Variants of a minibinder against an HxlR family transcriptional regulator

The target was a bacterial transcriptional regulator of the HxlR family.

Target sequence: MVSDKCPIEVSIEVLGGKWKPFILYYLLNGTKRFSELQRYIPSVSPKVLTQQLRDLEEDGIIVRHVYPIVPPKVEYSLTTYGESIRPVIDILFNWGTSHLELSRIESTCNHKLAKVK

Starting binder sequence: SPEDVPYTPEEKPRLFELEMKSALYLEDADRISDEMEKAEAAGGEGGERRLRELRRELRRTMRKIRRTSRKIQRVKARHARRAAAQ

Structure prediction before any mutation:
Amino acid sequence: MVSDKCPIEVSIEVLGGKWKPFILYYLLNGTKRFSELQRYIPSVSPKVLTQQLRDLEEDGIIVRHVYPIVPPKVEYSLTTYGESIRPVIDILFNWGTSHLELSRIESTCNHKLAKVK
Amino acid sequence: SPEDVPYTPEEKPRLFELEMKSALYLEDADRISDEMEKAEAAGGEGGERRLRELRRELRRTMRKIRRTSRKIQRVKARHARRAAAQ
Repeated sequence: MVSDKCPIEVSIEVLGGKWKPFILYYLLNGTKRFSELQRYIPSVSPKVLTQQLRDLEEDGIIVRHVYPIVPPKVEYSLTTYGESIRPVIDILFNWGTSHLELSRIESTCNHKLAKVK
Repeated sequence: SPEDVPYTPEEKPRLFELEMKSALYLEDADRISDEMEKAEAAGGEGGERRLRELRRELRRTMRKIRRTSRKIQRVKARHARRAAAQ
């Protein structure tokens, strides 16, 4: 298969969107319940969060685990391939931090960064 | 094998829609579970009233999960029969 898309365009298609880097940032710290992700990202609606997660699943970045207990638990984790995104998320965070400092803007990030290494 | 036979143009969007609904309902059940845990920890009359509300909501959500699961299985069963015929 031959693609005429620039690799930057492909990266934007996979990781683009308001919430996907945010979701990946939290999943790099381990498996999360859907309710946990919603608490970490309270401004996203459940429908939009689900759509973003489904898109990432279709791209092979994350996997969904549904535990058939009552009531059911729904968990998400990175695939082996999805772990390869770690350096990209690290760079995004570091660049954003530098931009905030240069612009004299205090960060309002509601969560401490998990150490991702 | 069924994995090697593509879904039809009619089946693809139908299955996509059903799996999206299934994900939304299951994730709503996960939210309800989390809220029930909090209501239990809170206790008292307020906690018990909240639990009753959440149990009613859970029953509704579980019905939607089961209905959607049956619809998904019907689409998959039709596909499997078609794949076996090839």

All structures and effects described here were predicted by computation, and none was measured in the laboratory.

1. The first variant carried E27I, in the binder's first helix. Glu27 lay against the target's Phe34, Thr50 and Val74 and hydrogen-bonded to Thr50 and Tyr76. The mutation was predicted to impair binding severely, and the starting sequence remained the working design. No reliable model of the complex emerged, probably because the branched hydrocarbon side chain of isoleucine offered the two target hydroxyls no partner.

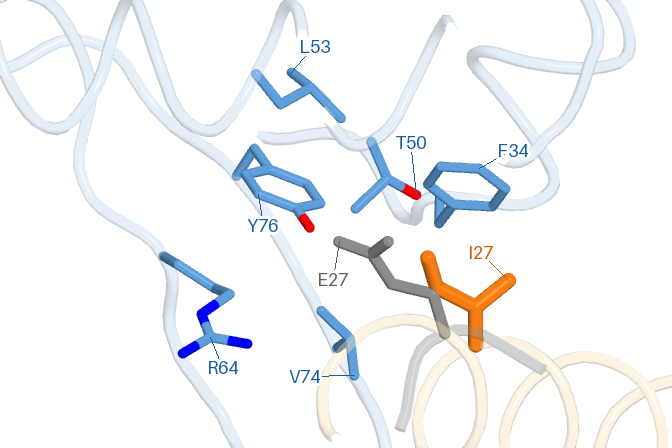
E27I beside target residues Phe34, Thr50, Val74 and Tyr76, with the old side chain in gray, the new one in orange and the target's residues in blue. Here and below, any dashes link polar atoms that lie close in one sampled model; a bond that most other predictions lack is treated as absent in the text.

2. D30N changed the next turn of the helix. The binder's Asp30 formed a salt bridge with target Arg33, rested on Val74, and hydrogen-bonded to Ser35 and to the backbone of Ser35 and Val74. The amide was predicted to be very harmful and was dropped. The binder could no longer be placed with confidence. Since asparagine is nearly the same shape as aspartate, the likely cause was the loss of the charge and of an acceptor oxygen.

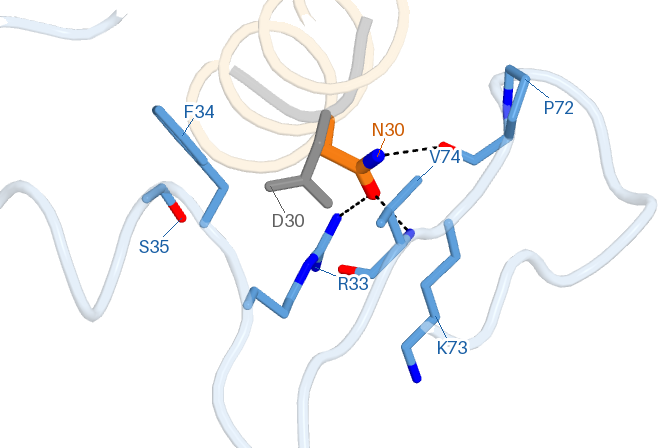
D30N with target residues Arg33, Phe34, Ser35 and Val74.

3. E27N put a shorter, neutral side chain in place of the glutamate that bonded to the target's Thr50 and Tyr76. It was predicted to improve binding greatly, and this variant became the working design. Asn27 kept both hydrogen bonds and the contact with target Phe34, while binder Asp30 now also leaned on that ring. Making the same bonds with a shorter reach may have let the helix sit more comfortably.

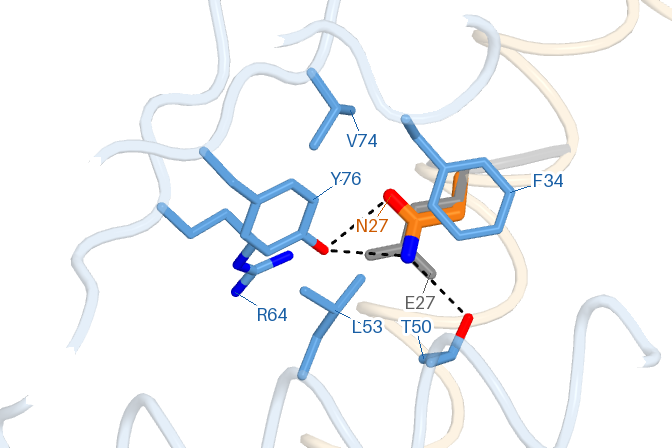
E27N among the target's Phe34, Thr50, Val74 and Tyr76.

4. N27W exchanged that asparagine, with its contacts to target Phe34, Thr50 and Tyr76, for a large aromatic residue. A severe loss of binding was predicted, so Asn27 stayed. The model gave no dependable arrangement of the two proteins. Presumably the indole was too bulky for the site and could not reproduce the pair of hydrogen bonds.

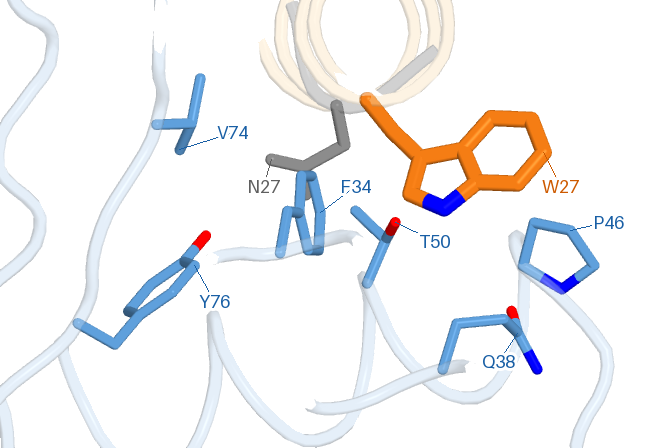
N27W with target residues Phe34, Pro46, Thr50 and Tyr76.

5. R31L replaced an arginine in the binder's first helix that had no lasting contact with the target. The mutation was predicted to be helpful and was carried forward. Leu31 settled against the target's Phe34, Ser35, Gln38 and Pro46. A compact nonpolar side chain probably covered the ring surfaces of this patch better than a long, charged one that prefers water.

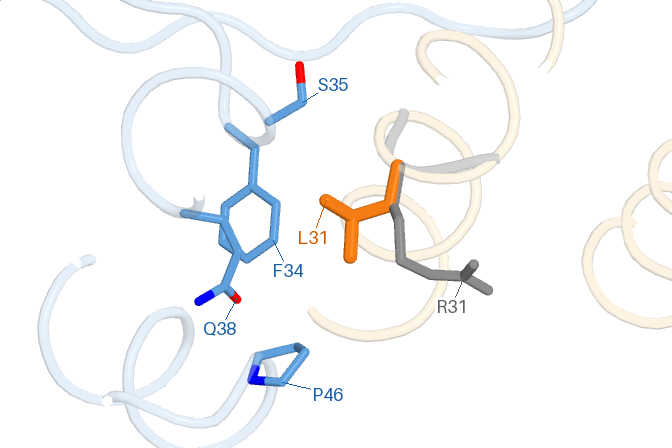
R31L facing the target's Phe34, Ser35, Gln38 and Pro46.

6. Earlier in the same helix, E19Y altered a glutamate that only grazed target Arg54 in the working design. Predicted binding was essentially unchanged, and Glu19 was retained. The tyrosine made equally marginal contact with the arginine. Aromatic rings can stack on a guanidinium group, but this one apparently engaged too little to matter.

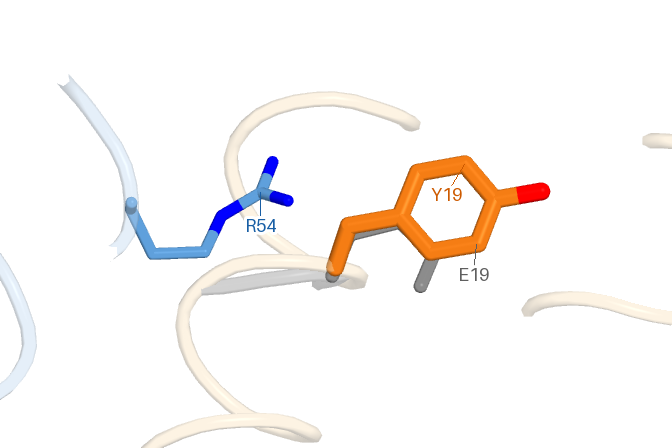
E19Y near target residue Arg54.

7. A23W greatly enlarged a first-helix alanine that touched only the target's Arg54. It was predicted to be harmless but no help, and the working design kept Ala23. Trp23 spread across target Thr50, Leu53, Arg54, Glu57, Arg64 and Tyr76, and binder Ser33 gained a hydrogen bond to target Arg33. The contacts did not explain why so much added surface brought no benefit.

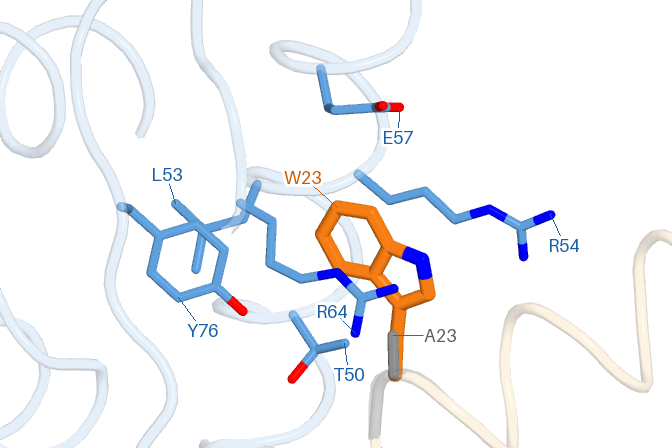
A23W with target residues Thr50, Leu53, Arg54, Glu57, Arg64 and Tyr76.

8. L31H introduced a polar ring where the binder's leucine covered target Phe34, Ser35, Gln38 and Pro46. This was predicted to impair binding, and the leucine stayed. His31 held no stable contact with the target, much like the original arginine. Uncovering the patch seemed to cost more than was recovered by a new hydrogen bond between binder Ser33 and target Arg33.

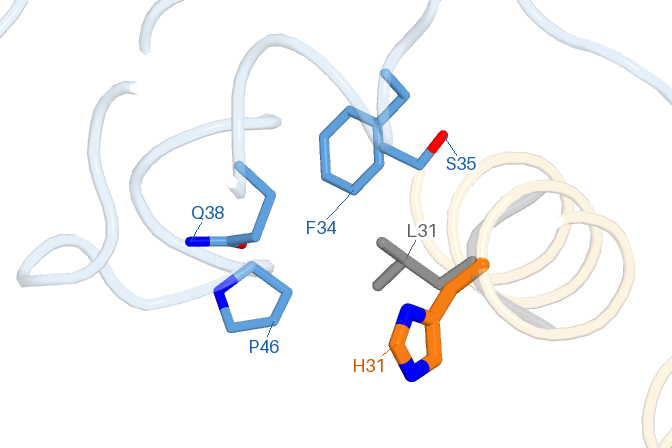
L31H beside the target's Phe34, Ser35, Gln38 and Pro46.

9. L31M swapped the same leucine, on the patch around target Phe34 and Pro46, for an unbranched side chain. The prediction was neutral, so the working design did not change. Met31 reached the same target residues as leucine, and the bond from binder Ser33 to target Arg33 appeared again. Nonpolar character seemed to count for more here than exact shape.

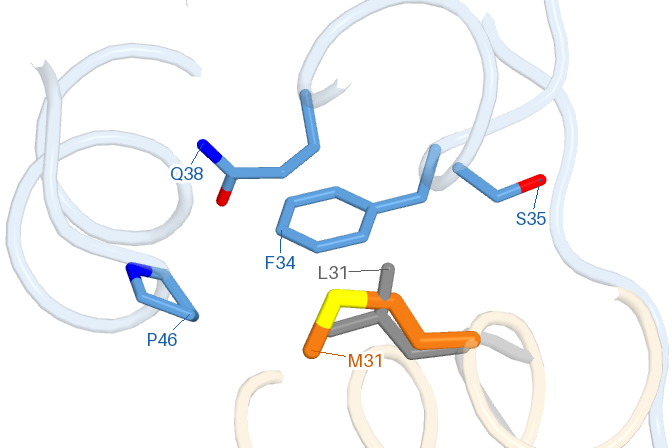
L31M with target residues Phe34, Ser35, Gln38 and Pro46.

10. S33Y and K38D came together, farther along the first helix. Binder Ser33 rested on target Pro71, and binder Lys38 sat near the similarly charged target Arg39. The pair was predicted to be harmful, and neither was kept. Asp38 turned the repulsion into a salt bridge and Tyr33 still touched Pro71, but binder Glu37 lost its salt bridge to target Arg33. The tyrosine's bulk may have disturbed that arginine, although this variant could not separate the two mutations.

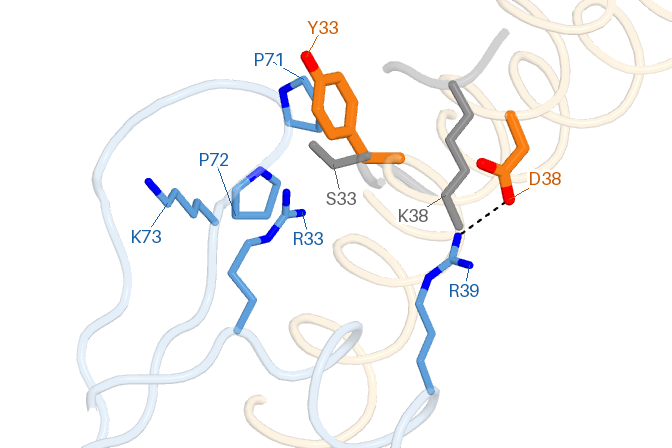
S33Y and K38D with the target's Arg33, Arg39 and Pro71.

11. E3D shortened an acidic residue in the loop near the binder's N terminus, which had no persistent contact with the target. No appreciable effect on binding was predicted, and the mutation was set aside. Asp3 found no partner either, as might be expected of a conservative change away from the interface.

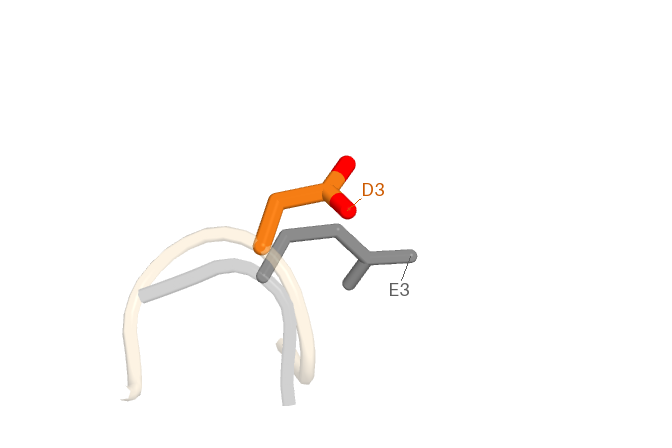
E3D, with no target residue close enough to be drawn.

12. The next variant combined E3P, at that same unengaged loop position, with N27D, where the binder's asparagine touched target Phe34 and bonded to Thr50 and Tyr76. Together they were predicted to leave binding about level, and neither was adopted. Pro3 stayed clear of the target, while Asp27 preserved the asparagine's interactions and also pressed against Thr50. Target Arg64 gained a backbone hydrogen bond with binder Ala23 and a contact with binder Leu26. Unless the proline masked an effect, the advantage over glutamate at position 27 came from shorter length rather than loss of charge.

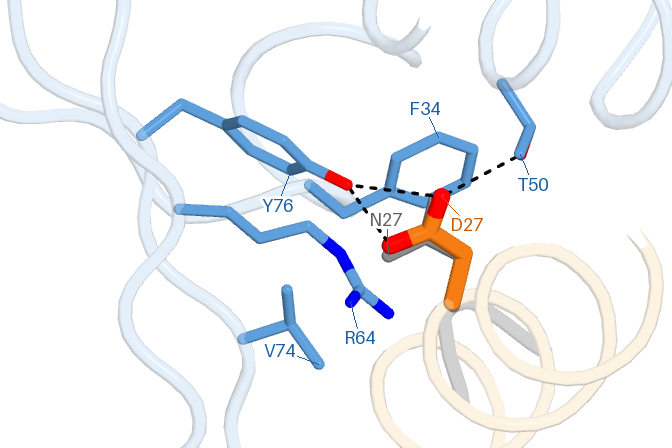
N27D among target residues Phe34, Thr50, Arg64 and Tyr76.

13. A23W and L26W placed two tryptophans a turn apart in the first helix, where Ala23 touched target Arg54 and Leu26 touched target Val66. The combination was predicted to improve binding and became the working design. Trp23 covered the same surface as in variant 7, and Trp26 lay against the target's Val66, Pro68, Pro72 and Val74. Target Pro72 traded its contacts with binder Ala29 and Met62 for one with Leu58 and a hydrogen bond between its backbone and Ser33; binder Asp30 also packed against target Arg33. Since A23W alone had been neutral, the gain probably came from Trp26 covering the valines and prolines, though cooperation between the tryptophans was not excluded.

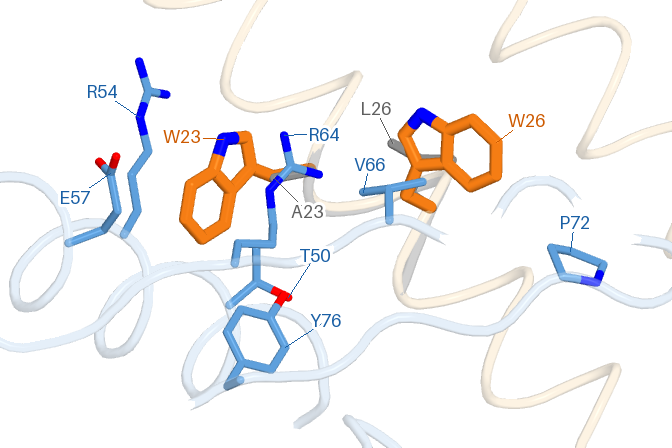
A23W and L26W with the target's Arg54, Arg64, Val66, Pro72 and Tyr76.

14. D30E lengthened the binder's aspartate, which was salt-bridged to target Arg33, touched Phe34 and was hydrogen-bonded to Ser35 and Val74. The mutation was predicted to be harmless, without any gain, and Asp30 remained. Glu30 kept the salt bridge and the bonds to Ser35, lost the bond to the Val74 backbone, and added contact with target Lys73. Set beside D30N, this suggested that the carboxylate mattered much more than the length of its tether.

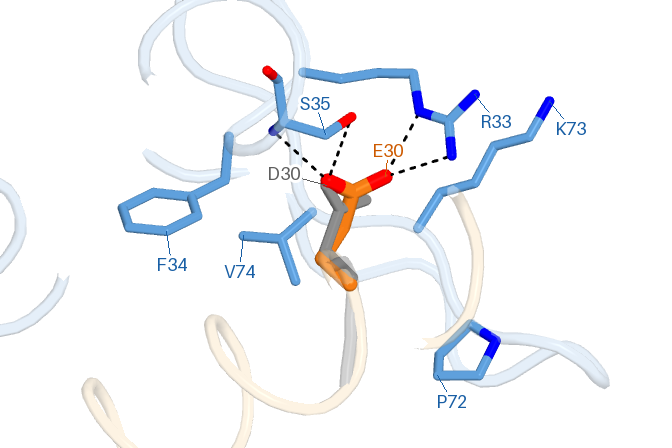
D30E beside target residues Arg33, Ser35, Lys73 and Val74.

15. S33N modestly enlarged the binder's serine, which now both touched target Pro71 and bonded to the backbone of Pro72. Binding was predicted to stay about the same, and the serine was kept. Asn33 lay against both prolines and hydrogen-bonded to their backbones. Binder Ala29 and Met62 regained target Pro72, while binder Trp26 lost target Val74, so small gains and losses may have cancelled.

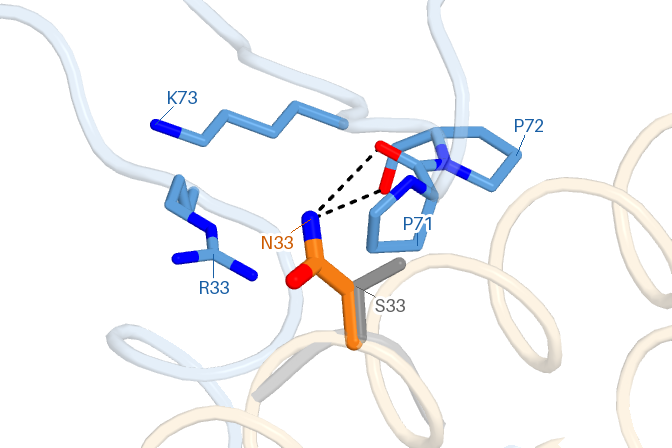
S33N with the target's Arg33, Pro71, Pro72 and Lys73.

16. W23M trimmed the binder tryptophan that spanned target Thr50, Leu53, Arg54, Glu57, Arg64 and Tyr76. The predicted effect was negligible, and Trp23 stayed. Methionine reached all of those residues except Glu57, and binder Asp30 picked up a contact with target Lys73. The improvement in variant 13 thus did not appear to require an indole at position 23.

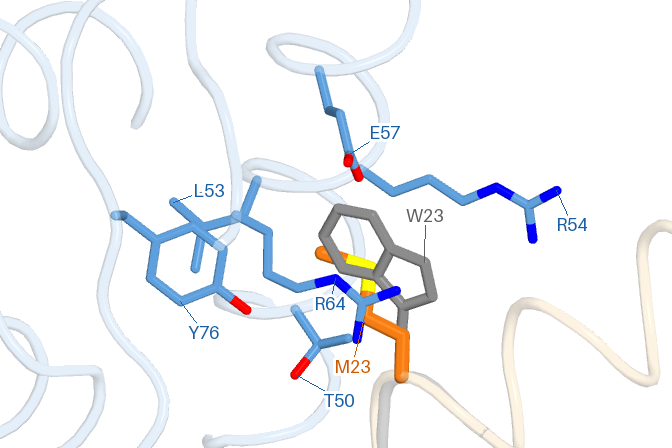
W23M facing target residues Thr50, Leu53, Arg54, Glu57, Arg64 and Tyr76.

17. S33E put a longer, acidic side chain where the binder's serine met target Pro71 and the Pro72 backbone. It was predicted to impair binding and was discarded. Glu33 still touched Pro71 but made no hydrogen bond to Pro72, and binder Leu58 lost its own contact with Pro71. A proline backbone offers only a carbonyl acceptor, which serine or asparagine can serve and a carboxylate cannot, and this probably contributed to the loss.

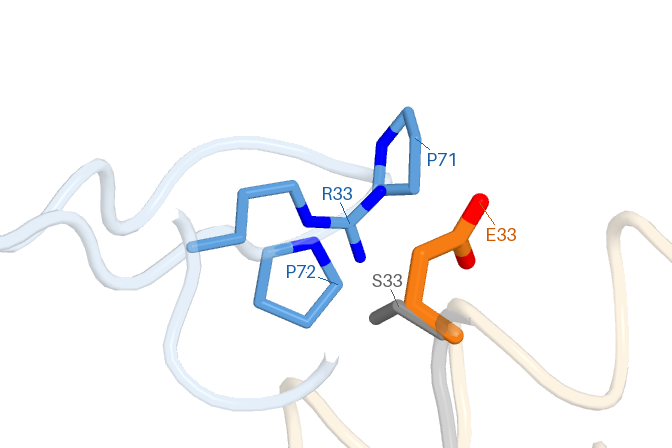
S33E near the target's Arg33, Pro71 and Pro72.

18. In the binder's second helix, M62Q changed a methionine that merely brushed target Pro72. The mutation was predicted to make no real difference and was not carried forward. Gln62 had no sustained contact with the target, which suggested that the methionine had contributed little at this edge of the interface.

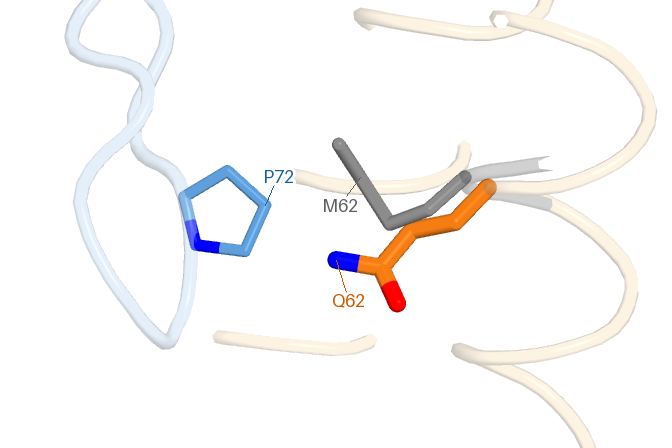
M62Q beside target residue Pro72.

19. S33Y, this time alone, replaced the binder serine that rested on target Pro71 and bonded to the Pro72 backbone. The tyrosine was predicted to be harmful, and Ser33 was retained. Tyr33 lay against the target's Arg33, Pro71 and Lys73 without the hydrogen bond. Binder Ala29 regained target Pro72, but binder Trp26 and Asp30 lost their packing against target Val74 and Arg33, respectively. The ring probably crowded this corner, which also made it a plausible cause of the loss in variant 10.

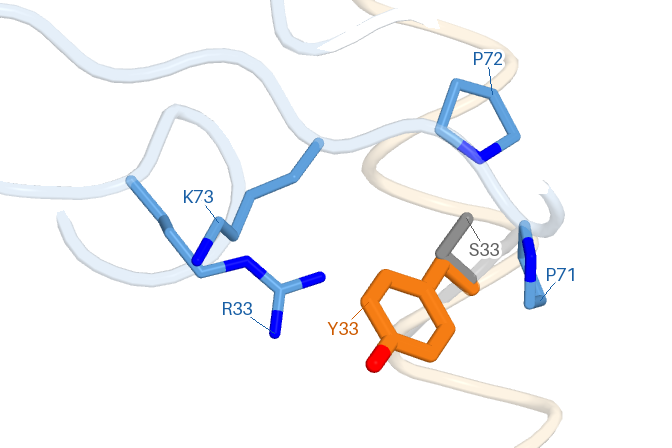
S33Y with target residues Arg33, Pro71, Pro72 and Lys73.

The best design overall was variant 13, which carried A23W, L26W, E27N and R31L and was predicted to bind far better than the starting design.

Final binder sequence: SPEDVPYTPEEKPRLFELEMKSWLYWNDADLISDEMEKAEAAGGEGGERRLRELRRELRRTMRKIRRTSRKIQRVKARHARRAAAQ

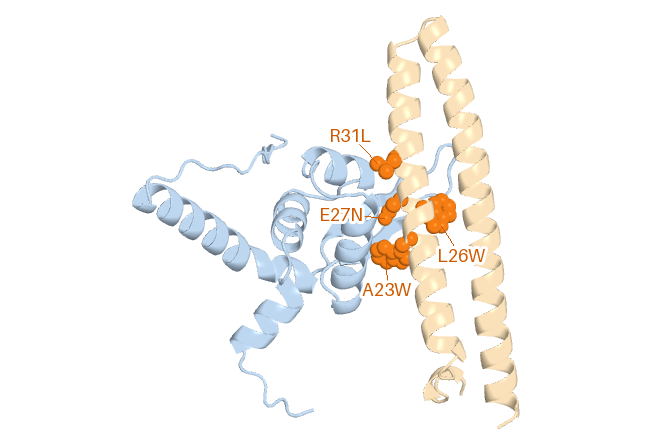
The whole final complex, with the target in pale blue, the binder in pale orange and the side chains that differ from the start as orange spheres.

The predictions favored an interface carried by the binder's first helix and anchored at two polar positions. At position 27 they favored a short side chain, asparagine or apparently aspartate, able to hydrogen-bond to target Thr50 and Tyr76. At position 30 they favored a carboxylate of either length, facing target Arg33 and Ser35. Nonpolar packing beside these anchors was also preferred: leucine or methionine at 31 against target Phe34 and Pro46, and probably tryptophan at 26 against target Val66, Pro68, Pro72 and Val74. Binder position 33 did best with a small hydrogen-bond donor, serine or asparagine, next to the target's Pro71 and Pro72.

The choices to avoid, on these predictions, were isoleucine, tryptophan or the longer glutamate at binder position 27, a neutral amide at 30, arginine or histidine at 31, and tyrosine or glutamate at 33. Binder positions 3, 19, 23 and 62 were largely indifferent to the residues tried, and at 23 a much broader contact surface did not by itself improve predicted binding.